Tuning a helical minibinder against a Bacillus flagellar brake protein

The target was a flagellar brake protein from Bacillus, possibly just one domain of it. The binding site consisted mainly of a helix near its C-terminus and an adjoining loop. The structures and the effect of each sequence change all came from computer predictions, and none was measured.

Target sequence: MIDVGDYIWIEYIENNEWKKVKSKAVSAENGELLISYPVDLDSGRTVFLHRGLEITVEFTGSGQVPYQFKSTVKGKRKDPIPMIGLDIPPKEEMKRIQRRQYVRADAVLDVSVQSEKAAFQTISSNVSAGGMALVIPEHVSAKPGEKLNVSFCLPHPENPADITAKAVIQRVFYDSKADKQKITLEYTEIDPGSQQLLIQYCMRMQLQNRRNRLSE

The starting binder, 90 residues long: QSEEEEEEEEEEEEEEEFIDEFEFFIKRQFKRLKNLFKMIIKEPKSGTGGSDKKYKKLIKEFIILLRNFLVNIEIFLEFMEEIEEEKKKQ

The predicted pose of the binder on its target:
Amino acid sequence: MIDVGDYIWIEYIENNEWKKVKSKAVSAENGELLISYPVDLDSGRTVFLHRGLEITVEFTGSGQVPYQFKSTVKGKRKDPIPMIGLDIPPKEEMKRIQRRQYVRADAVLDVSVQSEKAAFQTISSNVSAGGMALVIPEHVSAKPGEKLNVSFCLPHPENPADITAKAVIQRVFYDSKADKQKITLEYTEIDPGSQQLLIQYCMRMQLQNRRNRLSE
Amino acid sequence: QSEEEEEEEEEEEEEEEFIDEFEFFIKRQFKRLKNLFKMIIKEPKSGTGGSDKKYKKLIKEFIILLRNFLVNIEIFLEFMEEIEEEKKKQ
Repeated sequence: MIDVGDYIWIEYIENNEWKKVKSKAVSAENGELLISYPVDLDSGRTVFLHRGLEITVEFTGSGQVPYQFKSTVKGKRKDPIPMIGLDIPPKEEMKRIQRRQYVRADAVLDVSVQSEKAAFQTISSNVSAGGMALVIPEHVSAKPGEKLNVSFCLPHPENPADITAKAVIQRVFYDSKADKQKITLEYTEIDPGSQQLLIQYCMRMQLQNRRNRLSE
Repeated sequence: QSEEEEEEEEEEEEEEEFIDEFEFFIKRQFKRLKNLFKMIIKEPKSGTGGSDKKYKKLIKEFIILLRNFLVNIEIFLEFMEEIEEEKKKQ
């Protein structure tokens, strides 16, 4: 879970202010995490954490998944270097950190795509107010970092909405279940009103998808 | 039967992920509302021309964000009520 040399972020309250400091894992054995003395992200100075201080620890686990857990400072350790000991809770008490900015929904929408070199029509597999996943045609070359313009309609019984956004390709991957190549993209320019419509759409789709599963 | 249990576990994990995503999003919206409110409180309206225009802009931004926040919360509560109703039937 935590490997030697992994970066560790620690949050705590001091003088009614939230503090966040950065350190590295030195070892994780017998329910104790040993870290190097942490550094204040703002000042760059080494910080001492007193025994008994209640803290929140963040780390990135296997597969680049961020986690957090609550801990208490156990005290100093000296060998082989000055270190601080922290409690490690059971795995079940570690919480996955949500870093995604917007809710997503599985939705098949018709999407018009335009880049410097190509224009084509395709479908989404999921959408959010921050981006979407698209099926790409076999003949279209796609690389991370390429810029796109996308246009699509959010269906609504009374007030359908046309959305246009500028985006950048984040990932290109093969979906073996669908036997199709796909991209994920992140919007770089999108009207705030369109963003709110997408947020509402995604939330309503989550509710509808749940209802459809339950009715079967 | 084992396949049905795996699918059920995947659906529960996806549902928990959605709830976590929404909670993270709504906490961010609330932080933005709090910050705008603090800025409005600190911006006096005592007849300074530049500050009056800035004050009105802050109020408009706050109202828009508050309206969006309330709509998002209402939809989420509907989602959570349906989850609770389903658990009572089980």

The target's helix offered hydrophobic surface at Ile199, Met203 and Leu207, polar groups at Gln196, Gln200 and Gln206, and positive charge at Arg210, Arg211 and Arg213. The loop, from Arg96 to Val103, was also basic. The binder's first helix reached both elements, while its second lay along the target helix. Below, residues numbered above 90 belong to the target, and lower numbers to the binder unless stated otherwise.

Round 1 combined Glu15Asp, Ile75Leu and Glu86Asp, and the modelled interaction got stronger. On the first helix, Asp15 kept the salt bridge to Arg210 and added one to Arg213, which Glu14 now engaged too. On the second, Leu75 stayed against Gln200 and Met203 but left Arg204, while Asp86 held Arg210 and gave up Leu214. Better charge pairing may have helped, though no single substitution could be credited. This became the current lead.

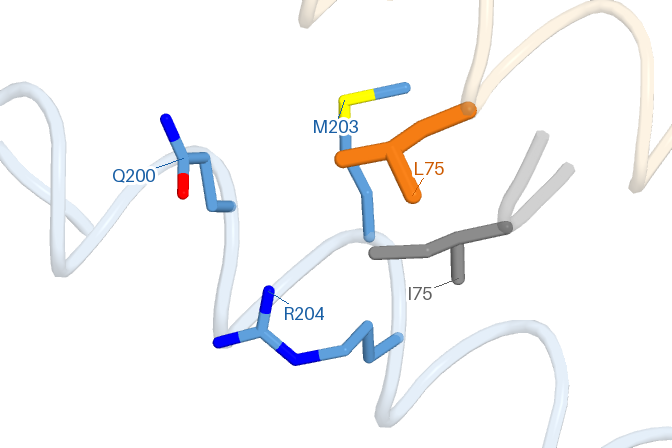
Ile75Leu beside the target's Gln200, Met203 and Arg204, with the old side chain in gray, the new one in orange and target residues in blue. In every panel, a dashed line is a polar contact in that particular model; some don't hold up in repeat predictions, and the text doesn't count them.

Round 2 tried Phe22Gln, Phe25Thr and Leu65Arg. The predicted interaction became far weaker, and the binder could no longer be placed reliably. Phe22 had rested on Val103 and Met203, and Phe25 on Tyr102 and Ile199, so each ring linked the target's loop to its helix. Leu65 had no consistent partner. Making both ring positions polar probably removed too much hydrophobic surface, and the current lead stayed.

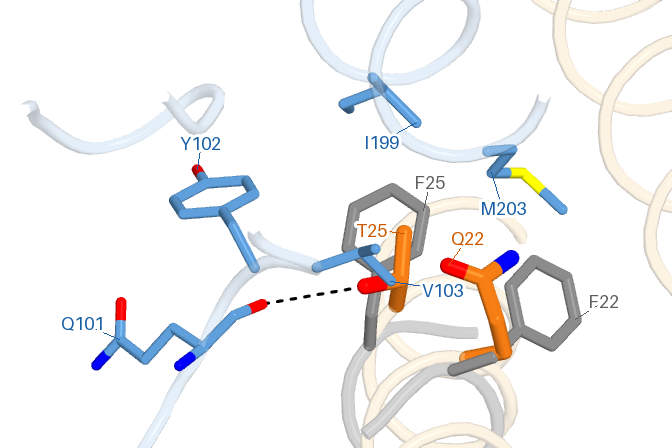
Phe22Gln and Phe25Thr with the target's Tyr102, Val103, Ile199 and Met203.

With Phe18Trp and Asn72Ser in round 3, the modelled interaction weakened. Phe18 had touched both Val103 and Gln206, but the larger indole kept only Gln206. On the second helix, the shorter Ser72 lost the hydrogen bond to Gln196. Arg28 also lost its hydrogen bonds to Gln101, suggesting a looser hold on the loop. Neither substitution was kept.

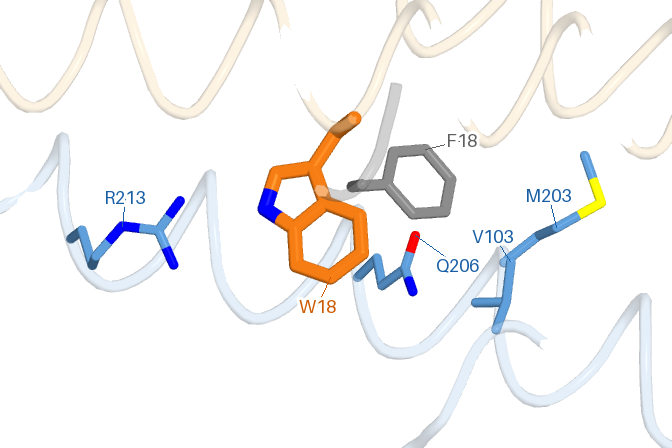
Phe18Trp near the target's Val103, Met203 and Gln206.

Round 4 paired Phe18Met with Glu78Gln and gave a weaker predicted interaction, so it was discarded. Methionine is hydrophobic but lacks a flat ring, and like tryptophan it missed Val103. On the second helix, Gln78 still lay against Leu207 but, being neutral, could not form the salt bridge to Arg211. Either loss could have mattered.

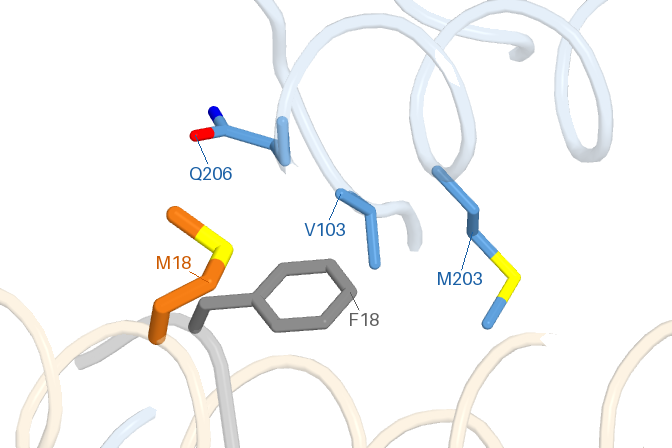
Phe18Met near the target's Val103, Met203 and Gln206.

In round 5, Phe79Asp and Ile83Met left the modelled interaction far weaker, with no dependable binding arrangement, and were dropped. Phe79 had covered Gln206, Leu207 and Arg210 from the second helix, with Ile83 also against Arg210. An acid might seem suited to an arginine neighbor, but the ring had probably been shielding nonpolar surface, which a small charged group does poorly.

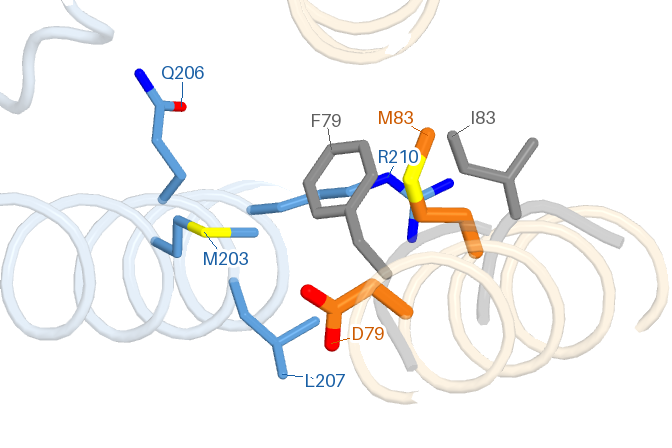
Phe79Asp and Ile83Met laid onto the earlier design's pose, beside the target's Gln206, Leu207 and Arg210.

Round 6 introduced Asp20Asn, Lys27Arg and Val71Ala, and the computed interaction weakened. Positions 20 and 27 had no lasting target contact before or after. Val71 had leaned on Gln200, which alanine only grazed. That was the visible loss, although the lower negative charge might also have counted against a basic site. The current lead was unchanged.

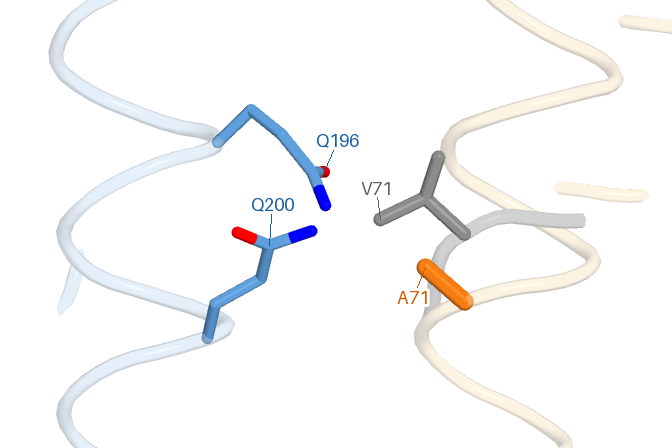
Val71Ala beside the target's Gln196 and Gln200.

Glu14Arg and Ile83Met came in round 7, and the modelled interaction got stronger. The contacts did not explain why. Arg14 still lay against Arg213, but a salt bridge had turned into two nearby positive charges, and Met83 touched Arg210 just as isoleucine had. Both were carried into the new current lead. Methionine's success here pointed to Phe79Asp as the likelier problem in round 5.

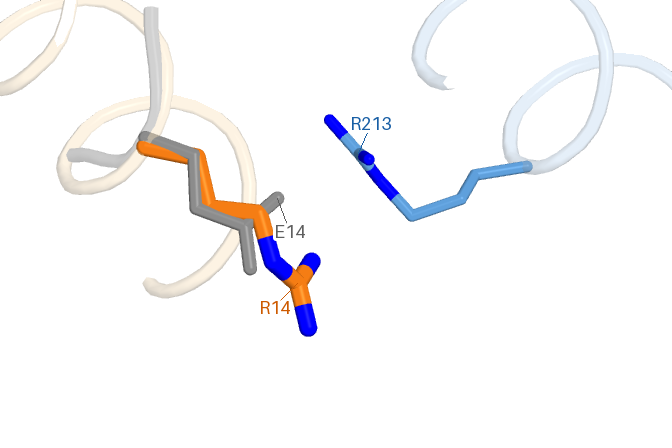
Glu14Arg next to the target's Arg213.

Round 8 tested Phe25Thr with Met83Val. The predicted interaction was weaker, and both were set aside. Thr25 hydrogen-bonded to the backbone of Val103 and kept Ile199, but lost the ring's contact with Tyr102, while Val83 still met Arg210. Asn72's bond to Gln196 also went. The new polar contacts apparently did not make up for these losses.

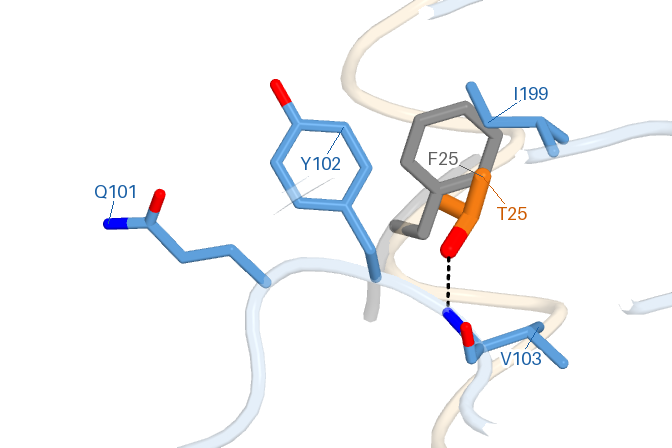
Phe25Thr among the target's Tyr102, Val103 and Ile199.

For round 9 the substitutions were Phe18Asn, Arg28Asn and Gln29His, which made the modelled interaction much weaker. In the current lead, Phe18 spanned Val103, Met203 and Gln206, whereas asparagine offered only a hydrogen bond to Gln206. Asn28 no longer reached Gln101, whose side chain and backbone the long arginine had both bonded. His29 lost a marginal touch on Gln196. The first helix had probably lost two useful anchors, and the variant was dropped.

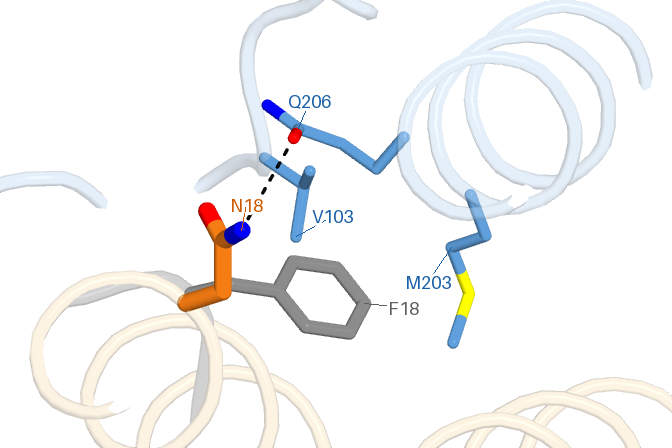
Phe18Asn near the target's Val103, Met203 and Gln206.

Round 10 put Glu21Asp together with Phe25Thr, and the predicted interaction weakened, leaving the current lead in place. Facing the loop, Asp21 preserved the salt bridge to Arg100 and added contacts with Gln98 and Val103. Thr25 again traded Tyr102 for a backbone hydrogen bond, and Asn72 again lost Gln196. The resemblance to round 8 made threonine the stronger suspect.

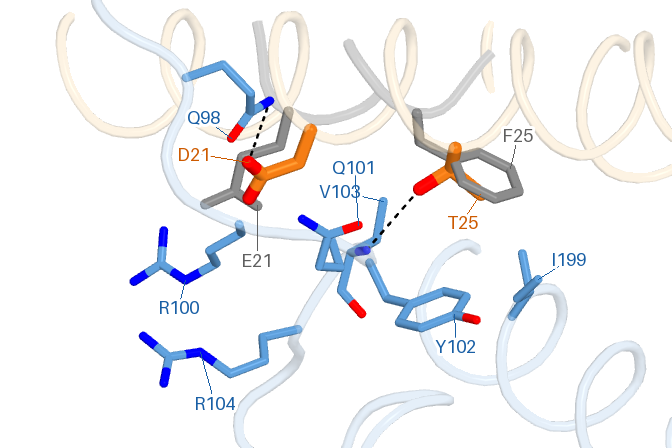
Glu21Asp and Phe25Thr with the target's Gln98, Arg100, Tyr102, Val103 and Ile199.

Val71Ser and Leu75Tyr, both on the second helix, gave a weaker modelled interaction in round 11. Ser71 lost contact with Gln200. Tyr75 kept Met203 but took up Arg204 in place of Gln200, and Asn72 let go of Gln196. Together with round 6, this suggested that moderate-sized aliphatic side chains suited the area around Gln200. Neither went forward.

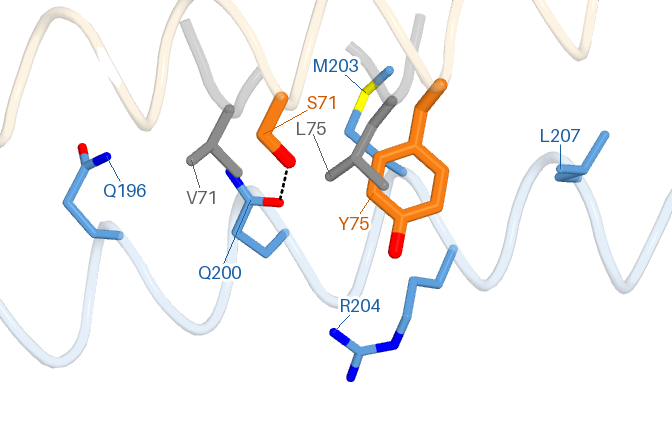
Val71Ser and Leu75Tyr beside the target's Gln196, Gln200, Met203 and Arg204.

Round 12 brought Glu11Leu, Glu17Gln and Phe76Leu, and the predicted interaction was essentially unchanged. Leu11 still touched Arg213, without the salt bridge or the Leu214 contact. Gln17 exchanged its salt bridge to Arg100 for a hydrogen bond to the Ile97 backbone and contact with the target's Val65. Leu76 only brushed Met203, which the ring had rested on. New contacts, including a hydrogen bond from Asp15 to Gln206, may have offset the losses. The current lead was retained.

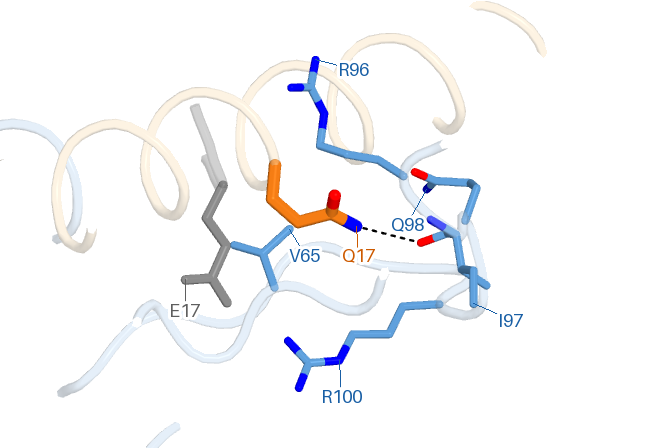
Glu17Gln near the target's Val65, Ile97 and Arg100.

In round 13, Phe22Trp and Asn68Leu sharply weakened the modelled interaction and were rejected. Trp22 stayed on Met203 and hydrogen-bonded to Gln206, but left Val103. Leu68 touched Gln196 as asparagine had. The Glu17 salt bridge to Arg100 and the Asn72 bond to Gln196 both disappeared, so the bulkier ring may have shifted the binder, though the leucine could have contributed.

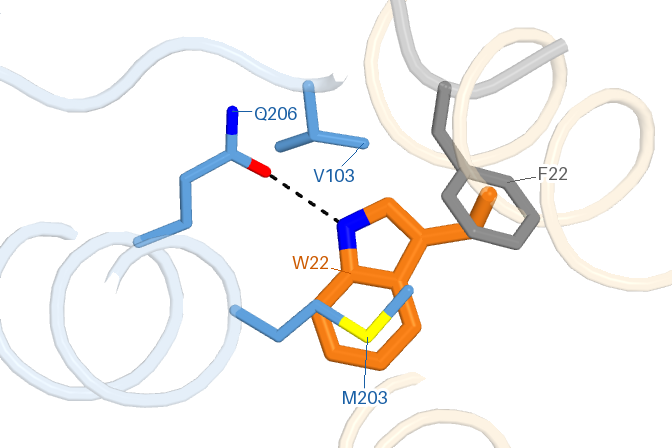
Phe22Trp among the target's Val103, Met203 and Gln206.

Round 14 combined Glu17Gln and Glu82Leu. The computed interaction came out far weaker, and the current lead stood. Gln17 again gave up Arg100. On the second helix, Glu82 had lain on Leu207 while pairing with Arg211, whereas leucine sat against Arg210, Arg211 and Leu214 with no charge to offer. Since Glu17Gln had been tolerated in round 12, the fault probably lay with Leu82, or with removing both acids at once.

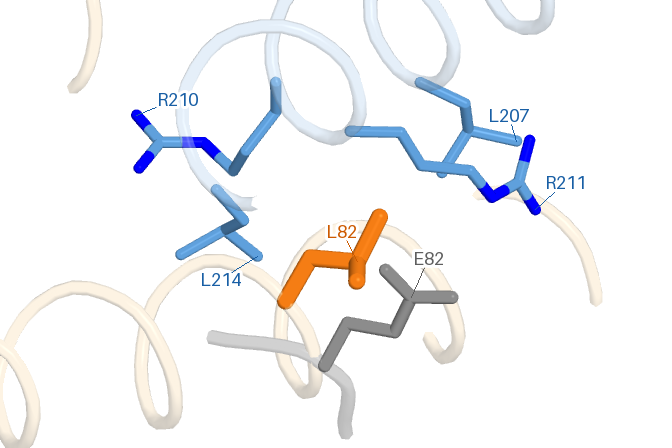
Glu82Leu among the target's Leu207, Arg210, Arg211 and Leu214.

Glu21Ala and Phe76Leu followed in round 15, with a large drop in the modelled interaction. Ala21 touched Gln98 but could not pair with Arg100, and Glu17 and Phe24 lost their contacts with that arginine too. Leu76 was again only marginally on Met203, as in the neutral round 12. The missing acid at 21 therefore seemed the likelier cause, and the pair was discarded.

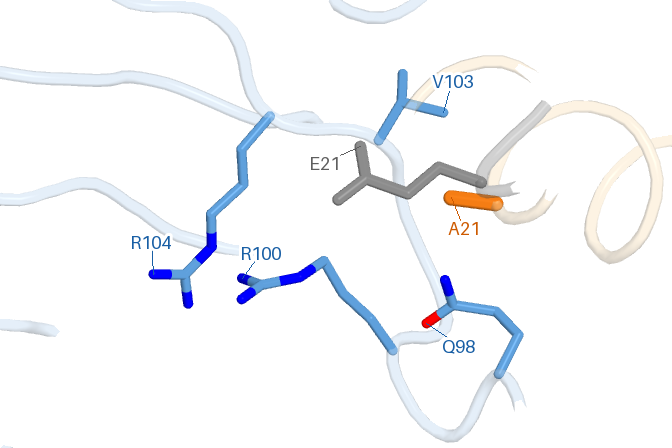
Glu21Ala facing the target's Gln98, Arg100 and Val103.

Round 16 tried Glu11Leu with Phe22Arg, and the predicted interaction became much weaker. Leu11 kept Leu214 but lost Arg213. Arg22 still lay on Met203 and hydrogen-bonded to its backbone and to Gln206, yet both it and Phe18 lost Val103. As Leu11 had been tolerated earlier, a positive charge in the hydrophobic center of a basic site was the more plausible cost. Neither was adopted.

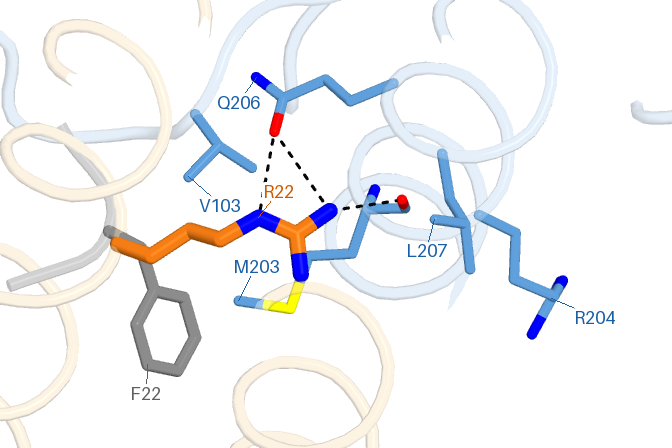
Phe22Arg among the target's Val103, Met203 and Gln206.

With Glu21Asp and Leu65Arg in round 17, the modelled interaction got stronger. Where glutamate had paired only with Arg100, Asp21 bridged to both Arg96 and Arg100 and rested on Val103. Phe79 also picked up Gln206. Position 65 stayed clear of the target, so the aspartate was the likelier contributor, which fitted the suspicion that Thr25 had caused the decline in round 10. This became the current lead.

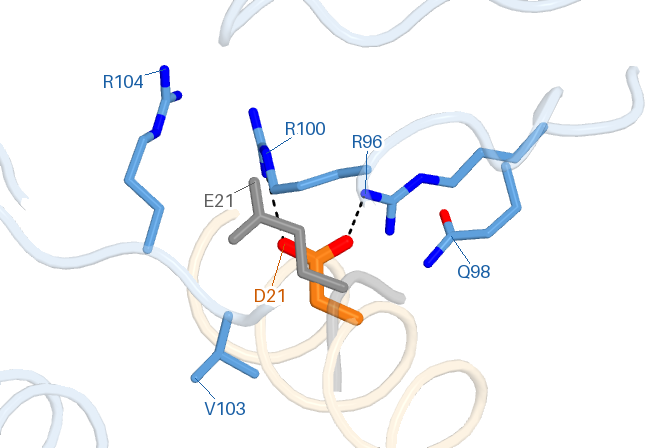
Glu21Asp facing the target's Arg96, Arg100 and Val103.

Round 18 paired Phe18Leu with Glu82Asp, and the predicted interaction was far weaker. Leu18 kept Gln206 but lost Val103 and Met203, and the rings at 76 and 79 lost Met203 and Gln206 respectively. Asp82 held Leu207 and Arg211 and even added a salt bridge to Arg210. The thinner hydrophobic packing seemed the better explanation, though the two substitutions were not separated. Both were dropped.

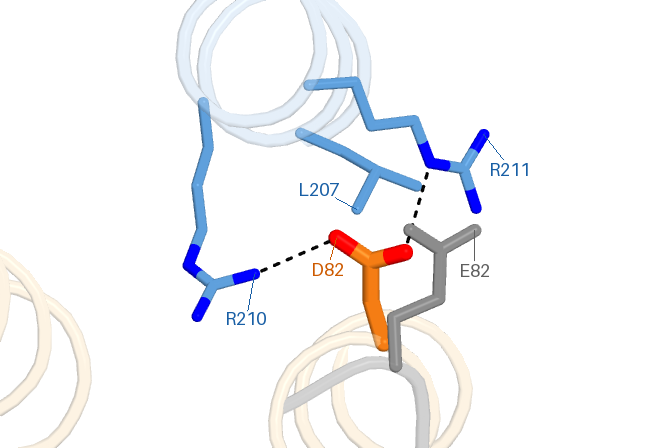
Glu82Asp beside the target's Leu207, Arg210 and Arg211, with the old binder laid onto the new pose.

The best design overall was the one from round 17, carrying Glu14Arg, Glu15Asp, Glu21Asp, Leu65Arg, Ile75Leu, Ile83Met and Glu86Asp. Its modelled interaction was far stronger than that of the starting binder, and its interface was predicted with confidence.

Final sequence: QSEEEEEEEEEEERDEEFIDDFEFFIKRQFKRLKNLFKMIIKEPKSGTGGSDKKYKKLIKEFIIRLRNFLVNIELFLEFMEEMEEDKKKQ

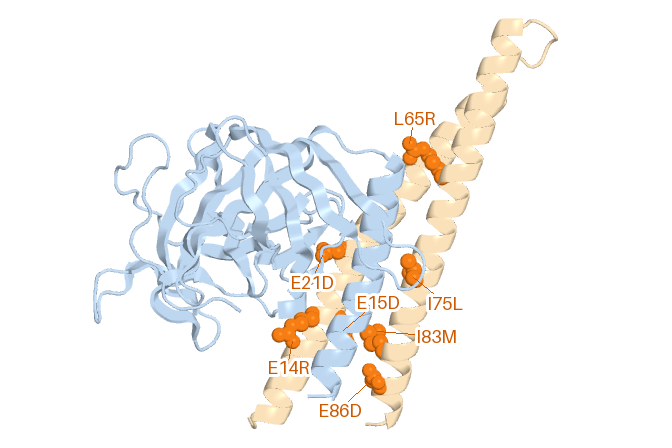
The whole final complex, with the target in pale blue, the binder in pale orange and the side chains that differ from the start as orange spheres.

For this target, the predictions favored a center of phenylalanines: binder positions 18, 22 and 25 over Tyr102, Val103, Ile199 and Met203, and position 79 over Gln206, Leu207 and Arg210. Every variant that replaced one of them fared worse, although always alongside other substitutions. Beside them, the favored arrangement had aliphatic Val71 and Leu75 against Gln200, a long Arg28 reaching Gln101, and Asn72 bonding to Gln196.

Around that center, the predictions favored acids facing the target's arginines: Asp21 for Arg96 and Arg100, Asp15 and Asp86 for Arg210, and Glu78 and Glu82 for Arg211. Positions 11, 14, 17, 76 and 83 appeared more forgiving. What they argued against was removing the charge at 21, 78 or 82, shrinking 71, and swapping a central phenylalanine for something smaller, larger or polar, even when the replacement made a new hydrogen bond.